Interviewer: The target is ubiquitin-like protein 5, from Bilateria, and the site is a surface made mostly of loops, with a little helix. Its sequence, possibly just one domain, is: MIEVVCNDRLGKKVRVKCNQEDTIGDLKKLIAAQTGTRWEKIVLKKWYTIFKNHVSLGDYEIHDGMNLELYYL

The starting binder is an antibody Fv: VH: QVQLVQSGAEVKKPGASVKVSCKASGYTPDSTINHWVRQAPGQGLEWMGRIIIPDGSTKYAPRLQDRVTMTRDTSTSTVYMELSSLRSEDTAVYYCARFDPELRLLYWGQGTTVTVSS VL: DVVMTQSPLSLPVTLGQPASISCKSSQSLQHSKGNFYLHWFQQRPGQSPRRLIYKVSNRDSGVPDRFSGSGSGTDFTLKISRVEAEDVGVYYCMQRLQGLGTFGQGTRLEIK

The predicted pose of the binder on its target:
């Protein structure tokens, strides 16, 4: 169990408890549940990397407490 | 297809430092992760650490943490591993390995022989 | 930290016969959802290593189906159903729990 912090452009933080074996798509669905948005409208990035839905958090080396950038389509 | 080409063999004296380069050619996604693995003569593989190429963040094996530094130059698709305070037991072949998490592919360089002798 | 112990260290095998390599970790590699960060590597003579199996049982692209991985907790196995001449080399298990990597000491597979 890890917690990631997803920051939107307005400085709002969405804190999500998840697992390293979860995919980016799974994480988007967890964010969607907390925010009332559609998971398909969510983009997650860090620096210049737009994270792909099928890849696990662990494979991207996403660790506990990591800050991700959150955008809505 | 990604190809990794490492810098040439090095001969060093104890106490010196060595810096090995590993350049990728071909397509390289932004999200790649570079590992370094070494192998002393007649011995097994030892994981040294990895660098996340987009953000430059590193994680090192505890045994080497005080002596190893990994860096990258994204403009040239090159990563570097520097090992300081060399000892004779650092004589090894040093491999770079680049993991593409989106394709689940792991690419290896040809290896760089570093010899530490007095 | 995590110690990976392989057995046997030397494995002579007759062509066409099965081979089995054991890897044991000093602590459980299991995550709460059943994932295990345990991988298998092959190094043929004079070559760079290559990954064969990732996360216990998933074959990498281009790896023949005669290679299979299994196990859980602390006990993991690589099997080769029918050894071929090109399988000669050294096999390593590796764990990546908590982002650190540790290889086993290696198992040398030879044709007898």
């Amino acid at each position: 169990m890890i917690e990631v912090v997803c920051n939107d452009r307005l400085g709002k933080k969405v804190r999500v408890k998840c697992n390293q074996e979860d995919t980016i798509g799974d994480l988007k669905k967890l964010i969607a549940a907390q925010t009332g948005t559609r998971w398909e409208k969510i983009v997650l990035k860090k620096w210049y990397t737009i994270f792909k839905n099928h890849v696990s958090l662990g494979d991207y080396e996403i660790h506990d407490g990591m800050n991700l950038e959150l955008y809505y389509l | 297809q990604v190809q990794l080409v490492q810098s040439g063999a090095e001969v060093k004296k104890p106490g010196a430092s060595v810096k090995v380069s590993c350049k990728a050619s071909g397509y390289t996604p932004d999200s790649t992760i570079n590992h370094w693995v070494r192998q002393a003569p007649g011995q097994g593989l030892e994981w040294m650490g990895r660098i996340i190429i987009p953000d430059g963040s590193t994680k090192y094996a505890p045994r080497l943490q005080d002596r190893v530094t990994m860096t990258r130059d994204t403009s040239t698709s090159t990563v570097y591993m520097e090992l300081s305070s060399l000892r004779s037991e650092d004589t090894a072949v040093y491999y770079c390995a680049r993991f593409d998490p989106e394709l689940r592919l792991l690419y290896w360089g040809q290896g760089t022989t570093v010899t530490v002798s007095s | 930290d995590v110690v990976m112990t392989q057995s046997p260290l030397s494995l002579p095998v007759t062509l066409g016969q099965p081979a089995s390599i054991s890897c044991k970790s000093s602590q459980s590699l299991q995550h709460s959802k059943g994932n295990f960060y345990l991988h298998w590597f092959q190094q043929r003579p004079g070559q760079s290593p290559r990954r064969l199996i990732y996360k216990v049982s998933n074959r990498d692209s281009g790896v023949p189906d005669r290679f299979s991985g299994s196990g859980s907790g602390t006990d993991f196995t690589l099997k080769i159903s029918r050894v071929e001449a090109e399988d000669v080399g050294v096999y390593y298990c590796m764990q990546r729990l908590q982002g650190l990597g540790t290889f086993g000491q290696g198992t040398r597979l030879e044709i007898k």

How do they meet?

Designer: Every structure is computed, and every effect comes from scoring a predicted interface, not from measurement. H: and L: mark the binder's heavy and light chains, target residues have no prefix, and numbering runs sequentially along each chain.

At the start, H:Arg50 and L:Arg96 form salt bridges with Glu61, and L:Lys55 forms one with Asp59. CDR-H3 lies against Asp59 and Tyr60. Each mutant is built on the best design so far, the template.

Interviewer: What does H:Glu102Arg do?

Designer: Predicted affinity decreases sharply. This CDR-H3 glutamate rests against Lys52, Val55 and Tyr60, with a hydrogen bond to Tyr60 and a backbone hydrogen bond to His54. The mutant cannot be placed reliably, perhaps because a longer, positive side chain fits poorly beside Lys52.

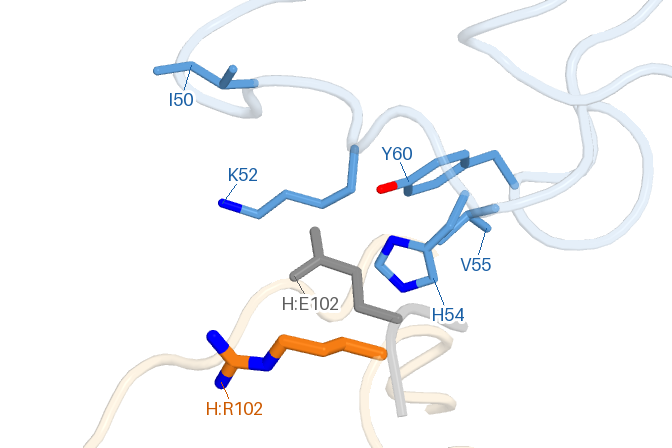
H:Glu102Arg with Lys52, His54 and Tyr60, showing the old side chain in gray, the new in orange and target residues in blue. Each close-up shows one of several predicted models, with close polar atoms joined by dashes; the text counts only contacts that most of the models share.

Interviewer: And H:Ile52Val + H:Arg104Phe + L:His31Tyr + L:Tyr37Gly?

Designer: That mutant is far inferior by the score. In the template, H:Ile52 sits against Glu61, H:Arg104 grazes His54 and Asp59, and both CDR-L1 residues brush Gln20 and Glu21. No dependable complex emerges afterward, and the four effects cannot be separated.

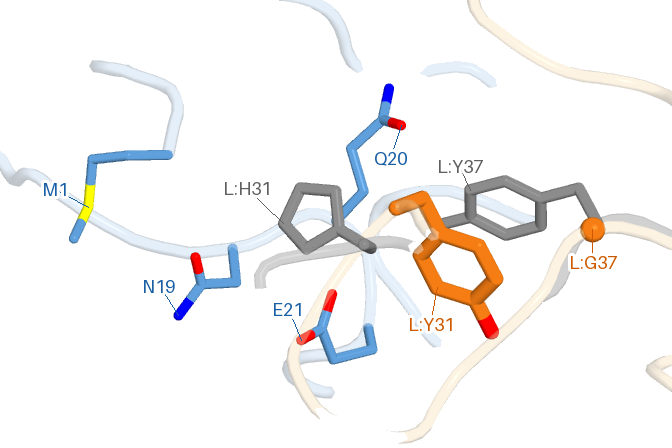
L:His31Tyr + L:Tyr37Gly, overlaid on the template's pose, with Asn19, Gln20 and Glu21.

Interviewer: How about H:Asp30Glu + H:Ser31Asp + L:Ser32Arg + L:Arg96Leu?

Designer: The set is predicted to be very harmful, and the binding arrangement becomes uncertain. Beforehand, H:Asp30 skims Tyr48 and Thr49, L:Ser32 skims Asn19, and H:Ser31 contacts Thr49 and Tyr60. Leucine cannot keep L:Arg96's salt bridge to Glu61, a plausible cost, though not one tested alone.

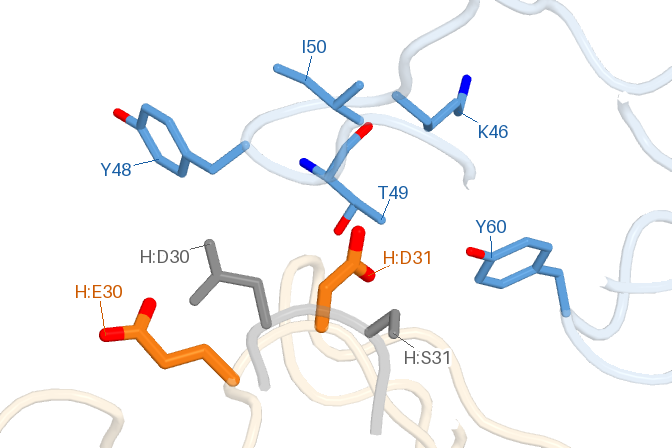
H:Asp30Glu + H:Ser31Asp, overlaid on the template's pose, with Tyr48, Thr49 and Tyr60.

Interviewer: What happens with H:Ile52Leu + H:Ser57Asn?

Designer: Predicted affinity increases greatly, and this becomes the template. In CDR-H2, leucine keeps the contact with Glu61, while asparagine reaches His63 where serine had no stable partner. H:Pro54 now meets Lys46 and Thr49, and H:Thr32 meets Tyr60, although H:Asp55 leaves Trp47 and H:Phe99 leaves Asp59. The loop may sit better overall, but neither substitution can take sole credit.

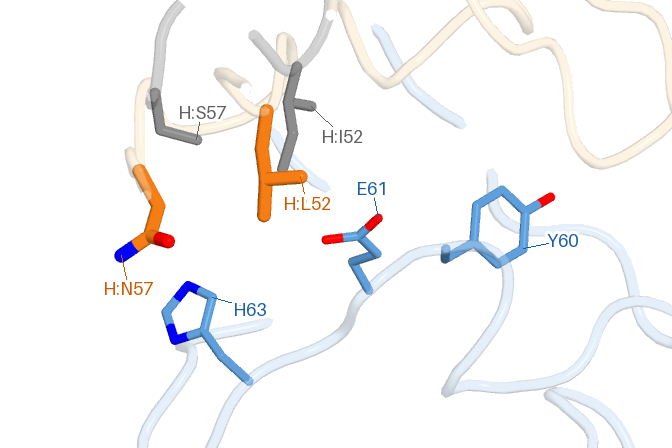
H:Ile52Leu + H:Ser57Asn with Tyr60, Glu61 and His63.

Interviewer: What of H:Asp30Ile + H:Ile33Val + L:His31Gln + L:Lys33Asp?

Designer: By the score it is much inferior. In this template, L:His31 lies against Gln20 and Glu21 and hydrogen-bonds to the latter, whereas glutamine holds neither. The smaller H:Val33 keeps Glu61 but loses Tyr60, and L:Asp33 puts a negative charge against Glu21 where a positive one was. Any of these could outweigh the contact H:Ile30 makes with Thr49.

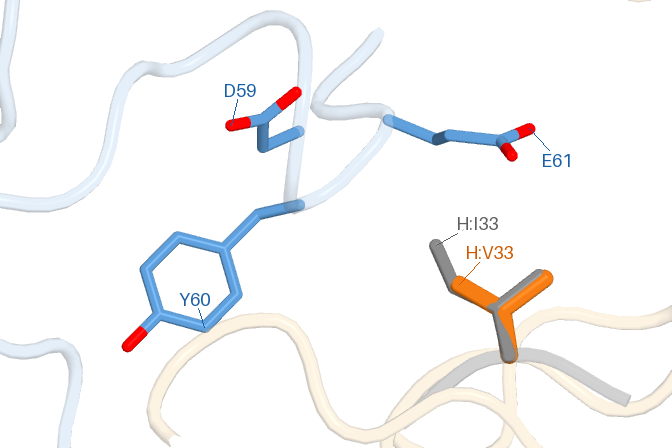
H:Ile33Val with Asp59, Tyr60 and Glu61.

Interviewer: And L:His31Thr alone?

Designer: It is predicted to be harmless but no better, so the template keeps histidine. Threonine gives up Gln20 yet still touches and hydrogen-bonds to Glu21, while neighboring L:Ser32 and L:Lys33 pick up Asn19. That suggests the bond to Glu21 matters more than the histidine ring.

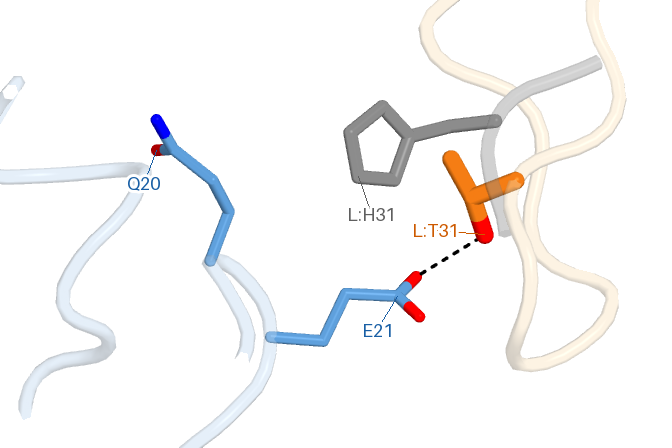
L:His31Thr with Gln20 and Glu21.

Interviewer: How does H:Arg50Gly fare?

Designer: Predicted affinity decreases steeply. Glycine removes a CDR-H2 salt bridge to Glu61, and the binder no longer has a trustworthy placement. L:Arg96 apparently cannot compensate, though glycine's flexibility may also unsettle the local structure.

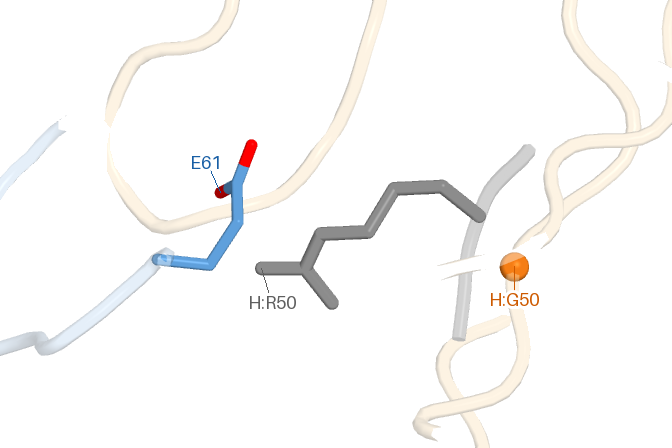
H:Arg50Gly with Glu61.

Interviewer: What about H:Asp55Arg?

Designer: This substitution is predicted to be strongly harmful. The template's aspartate hydrogen-bonds to His63 and rests against Met66. With arginine there is no reliable complex to inspect, but its bulk and reversed charge probably disrupt that bond, and nearby Lys46 may repel it.

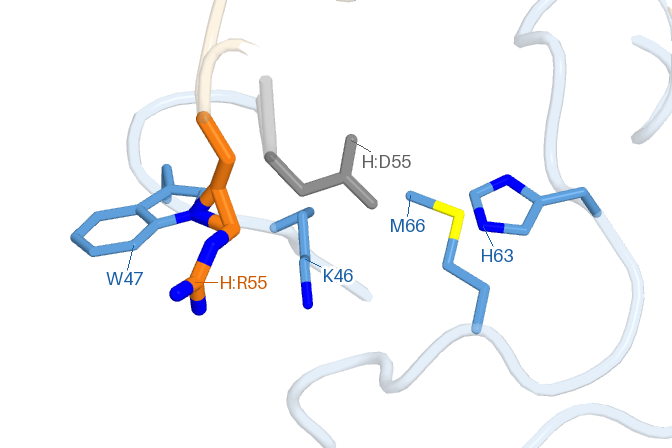
H:Asp55Arg with Lys46, Trp47, His63 and Met66.

Interviewer: What follows from H:Pro101Ser?

Designer: The mutant is inferior by the score. Proline fits against Asp59 and Tyr60 from CDR-H3, and serine trades that for a backbone hydrogen bond to Tyr60. H:Leu103 gains contact with both target residues, but this seems not to replace the ring's shape or rigidity.

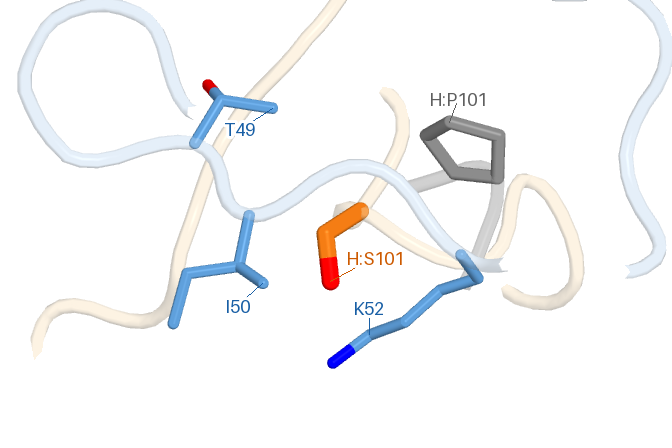
H:Pro101Ser, with the template overlaid on the mutant's pose, alongside Thr49, Ile50 and Lys52.

Interviewer: And H:Leu52Ile + H:Leu106Ile?

Designer: There is a large decrease in predicted affinity. The restored H:Ile52 still touches Glu61, and heavy position 106 has no lasting target contact with either side chain. However, H:Pro54 loses Lys46 and Thr49, and H:Thr32 loses Tyr60, even as H:Ser31 and H:Phe99 gain contacts. Isoleucine branches closer to the backbone and might shift either loop, but the substituted residues' own contacts do not explain the result.

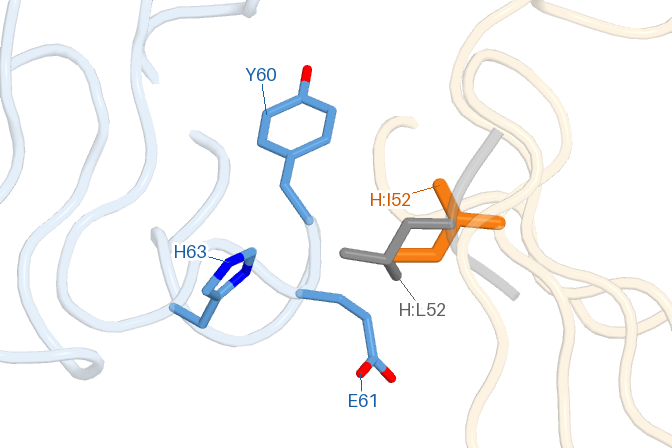
H:Leu52Ile with Tyr60, Glu61 and His63.

Interviewer: How does H:Ile33Leu + H:Pro101Leu compare?

Designer: The pair is predicted to be harmful. H:Leu33 retains Glu61 but drops Tyr60, and H:Leu101 retains Tyr60 but drops Asp59. H:Leu52 also moves from Glu61 to Met66. Both replacements are nonpolar, so this patch seems to need particular shapes as well as hydrophobicity.

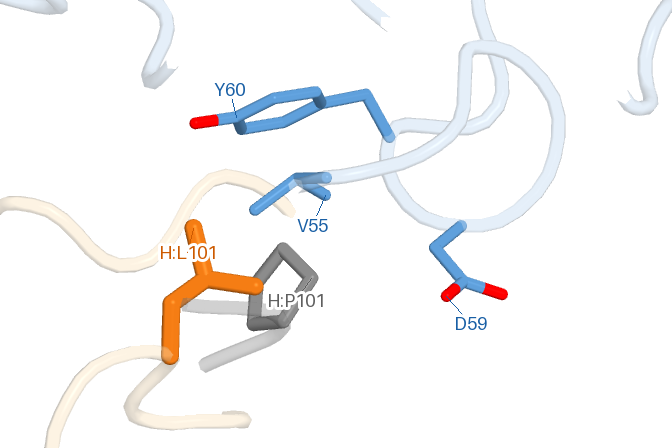
H:Pro101Leu with Val55, Asp59 and Tyr60.

Interviewer: What comes of H:Leu52Asp + H:Asp55Gly?

Designer: It is far inferior to the template by the score, with no convincing bound arrangement. An acid replaces the leucine beside Glu61, inviting repulsion, while glycine removes the side chain at a position that engages His63 and Met66. Either could be responsible.

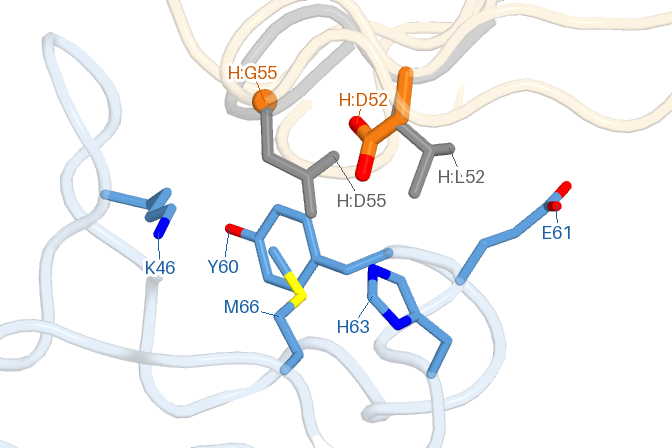
H:Leu52Asp + H:Asp55Gly, overlaid on the template's pose, with Glu61, His63 and Met66.

Interviewer: And H:Asp30Glu alone?

Designer: It is predicted to be helpful and enters the template. The aspartate only grazes Ile50 and Lys52, and glutamate has no persistent partner, so the benefit may be indirect. Next to it in CDR-H1, H:Pro29 gains contact with Tyr48 and a backbone hydrogen bond to Thr49, while H:Thr32 loses Tyr60. The same substitution appears in an earlier, much inferior combination, which shows how a group can hide one member's effect.

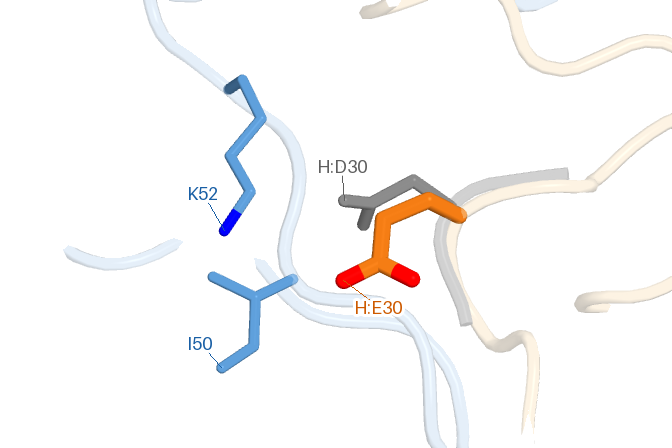
H:Asp30Glu with Ile50 and Lys52.

Interviewer: What about H:Glu30Asp + H:Leu52Lys + H:Pro54Val + L:Gln30Asp?

Designer: Predicted affinity increases, and all four carry forward, including the return to H:Asp30. Where leucine simply touched Glu61, H:Lys52 lies along Glu61 and Met66 and hydrogen-bonds to His63 and the backbone of Glu61. H:Val54 keeps Lys46 but gives up Thr49 and Phe51. H:Asp30 brushes Thr49, and light position 30 still has no steady partner.

Elsewhere, H:Pro29 loses its new contacts, while H:Phe99 regains Asp59 and H:Glu102 its backbone bond to His54. Lysine's long chain and hydrogen-bonding tip offer an attractive explanation, but no mutant isolates it.

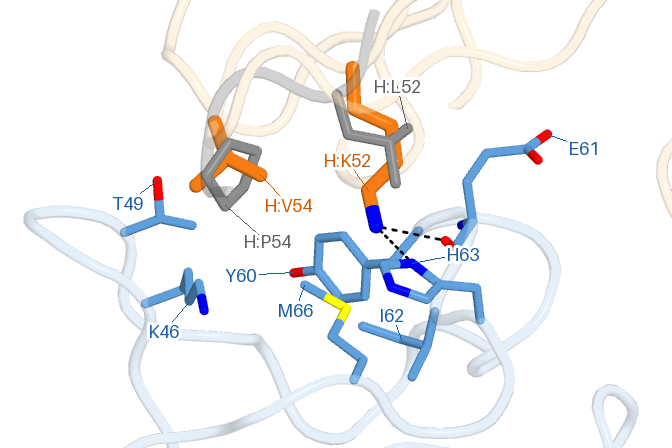
H:Leu52Lys + H:Pro54Val with Lys46, Glu61, His63 and Met66.

Interviewer: What does H:Arg104Gln do?

Designer: Predicted affinity is about unchanged, and arginine stays. In this template it forms a salt bridge with Asp59, which glutamine replaces with a hydrogen bond. A neutral donor therefore seems sufficient here, perhaps because L:Lys55 also pairs with that acid.

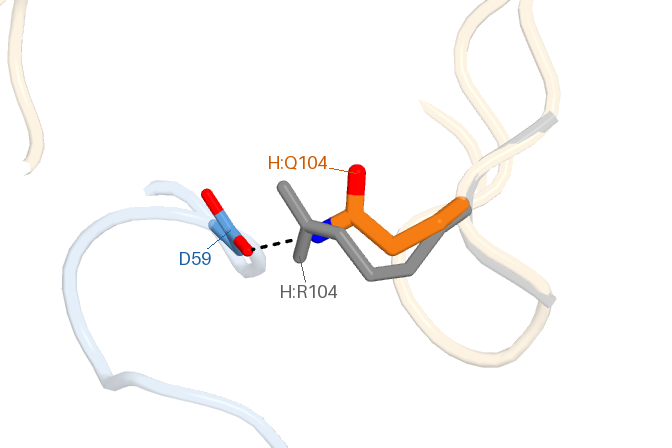
H:Arg104Gln with Asp59.

Interviewer: Which design is best overall?

Designer: The one carrying H:Ile52Lys + H:Pro54Val + H:Ser57Asn + L:Gln30Asp relative to the start. It is far superior to the starting Fv by the score, and its interface is predicted with confidence. Its sequence is: VH: QVQLVQSGAEVKKPGASVKVSCKASGYTPDSTINHWVRQAPGQGLEWMGRIKIVDGNTKYAPRLQDRVTMTRDTSTSTVYMELSSLRSEDTAVYYCARFDPELRLLYWGQGTTVTVSS VL: DVVMTQSPLSLPVTLGQPASISCKSSQSLDHSKGNFYLHWFQQRPGQSPRRLIYKVSNRDSGVPDRFSGSGSGTDFTLKISRVEAEDVGVYYCMQRLQGLGTFGQGTRLEIK

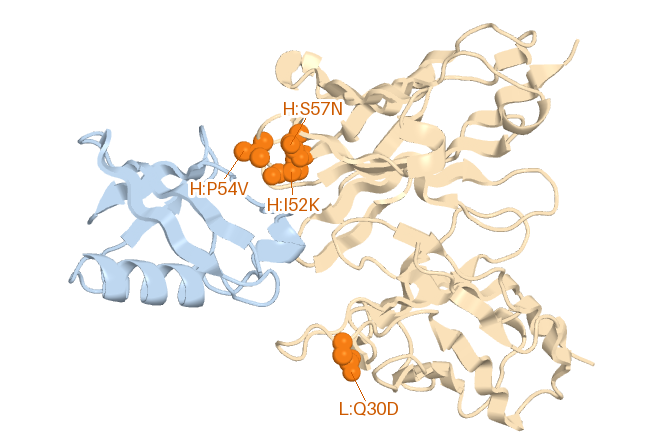
The final complex, with the target in pale blue, the binder in pale orange and side chains that differ from the start as orange spheres.

Interviewer: So what does this target want from a binder?

Designer: The predictions favor positive or hydrogen-bonding partners for its acids. Glu61 takes salt bridges from H:Arg50 and L:Arg96, with H:Lys52 bonding to its backbone. Asp59 pairs with L:Lys55 and H:Arg104, where glutamine also serves. Glu21 hydrogen-bonds with L:Tyr37 and L:His31, where threonine is tolerated.

Around Tyr60 they favor the compact shapes of H:Ile33 and H:Pro101, plus H:Glu102 as a hydrogen-bond partner. Toward His63 they favor H:Lys52 and H:Asn57, although each arrives with other substitutions.

The clearest things to avoid, from single substitutions, are glycine in place of H:Arg50, arginine in place of H:Asp55 or H:Glu102, and serine in place of H:Pro101. Combinations also caution against an acid facing Glu61 or Glu21. Positive charge appears to suit this site where it has an acidic partner, and adding it elsewhere can be costly.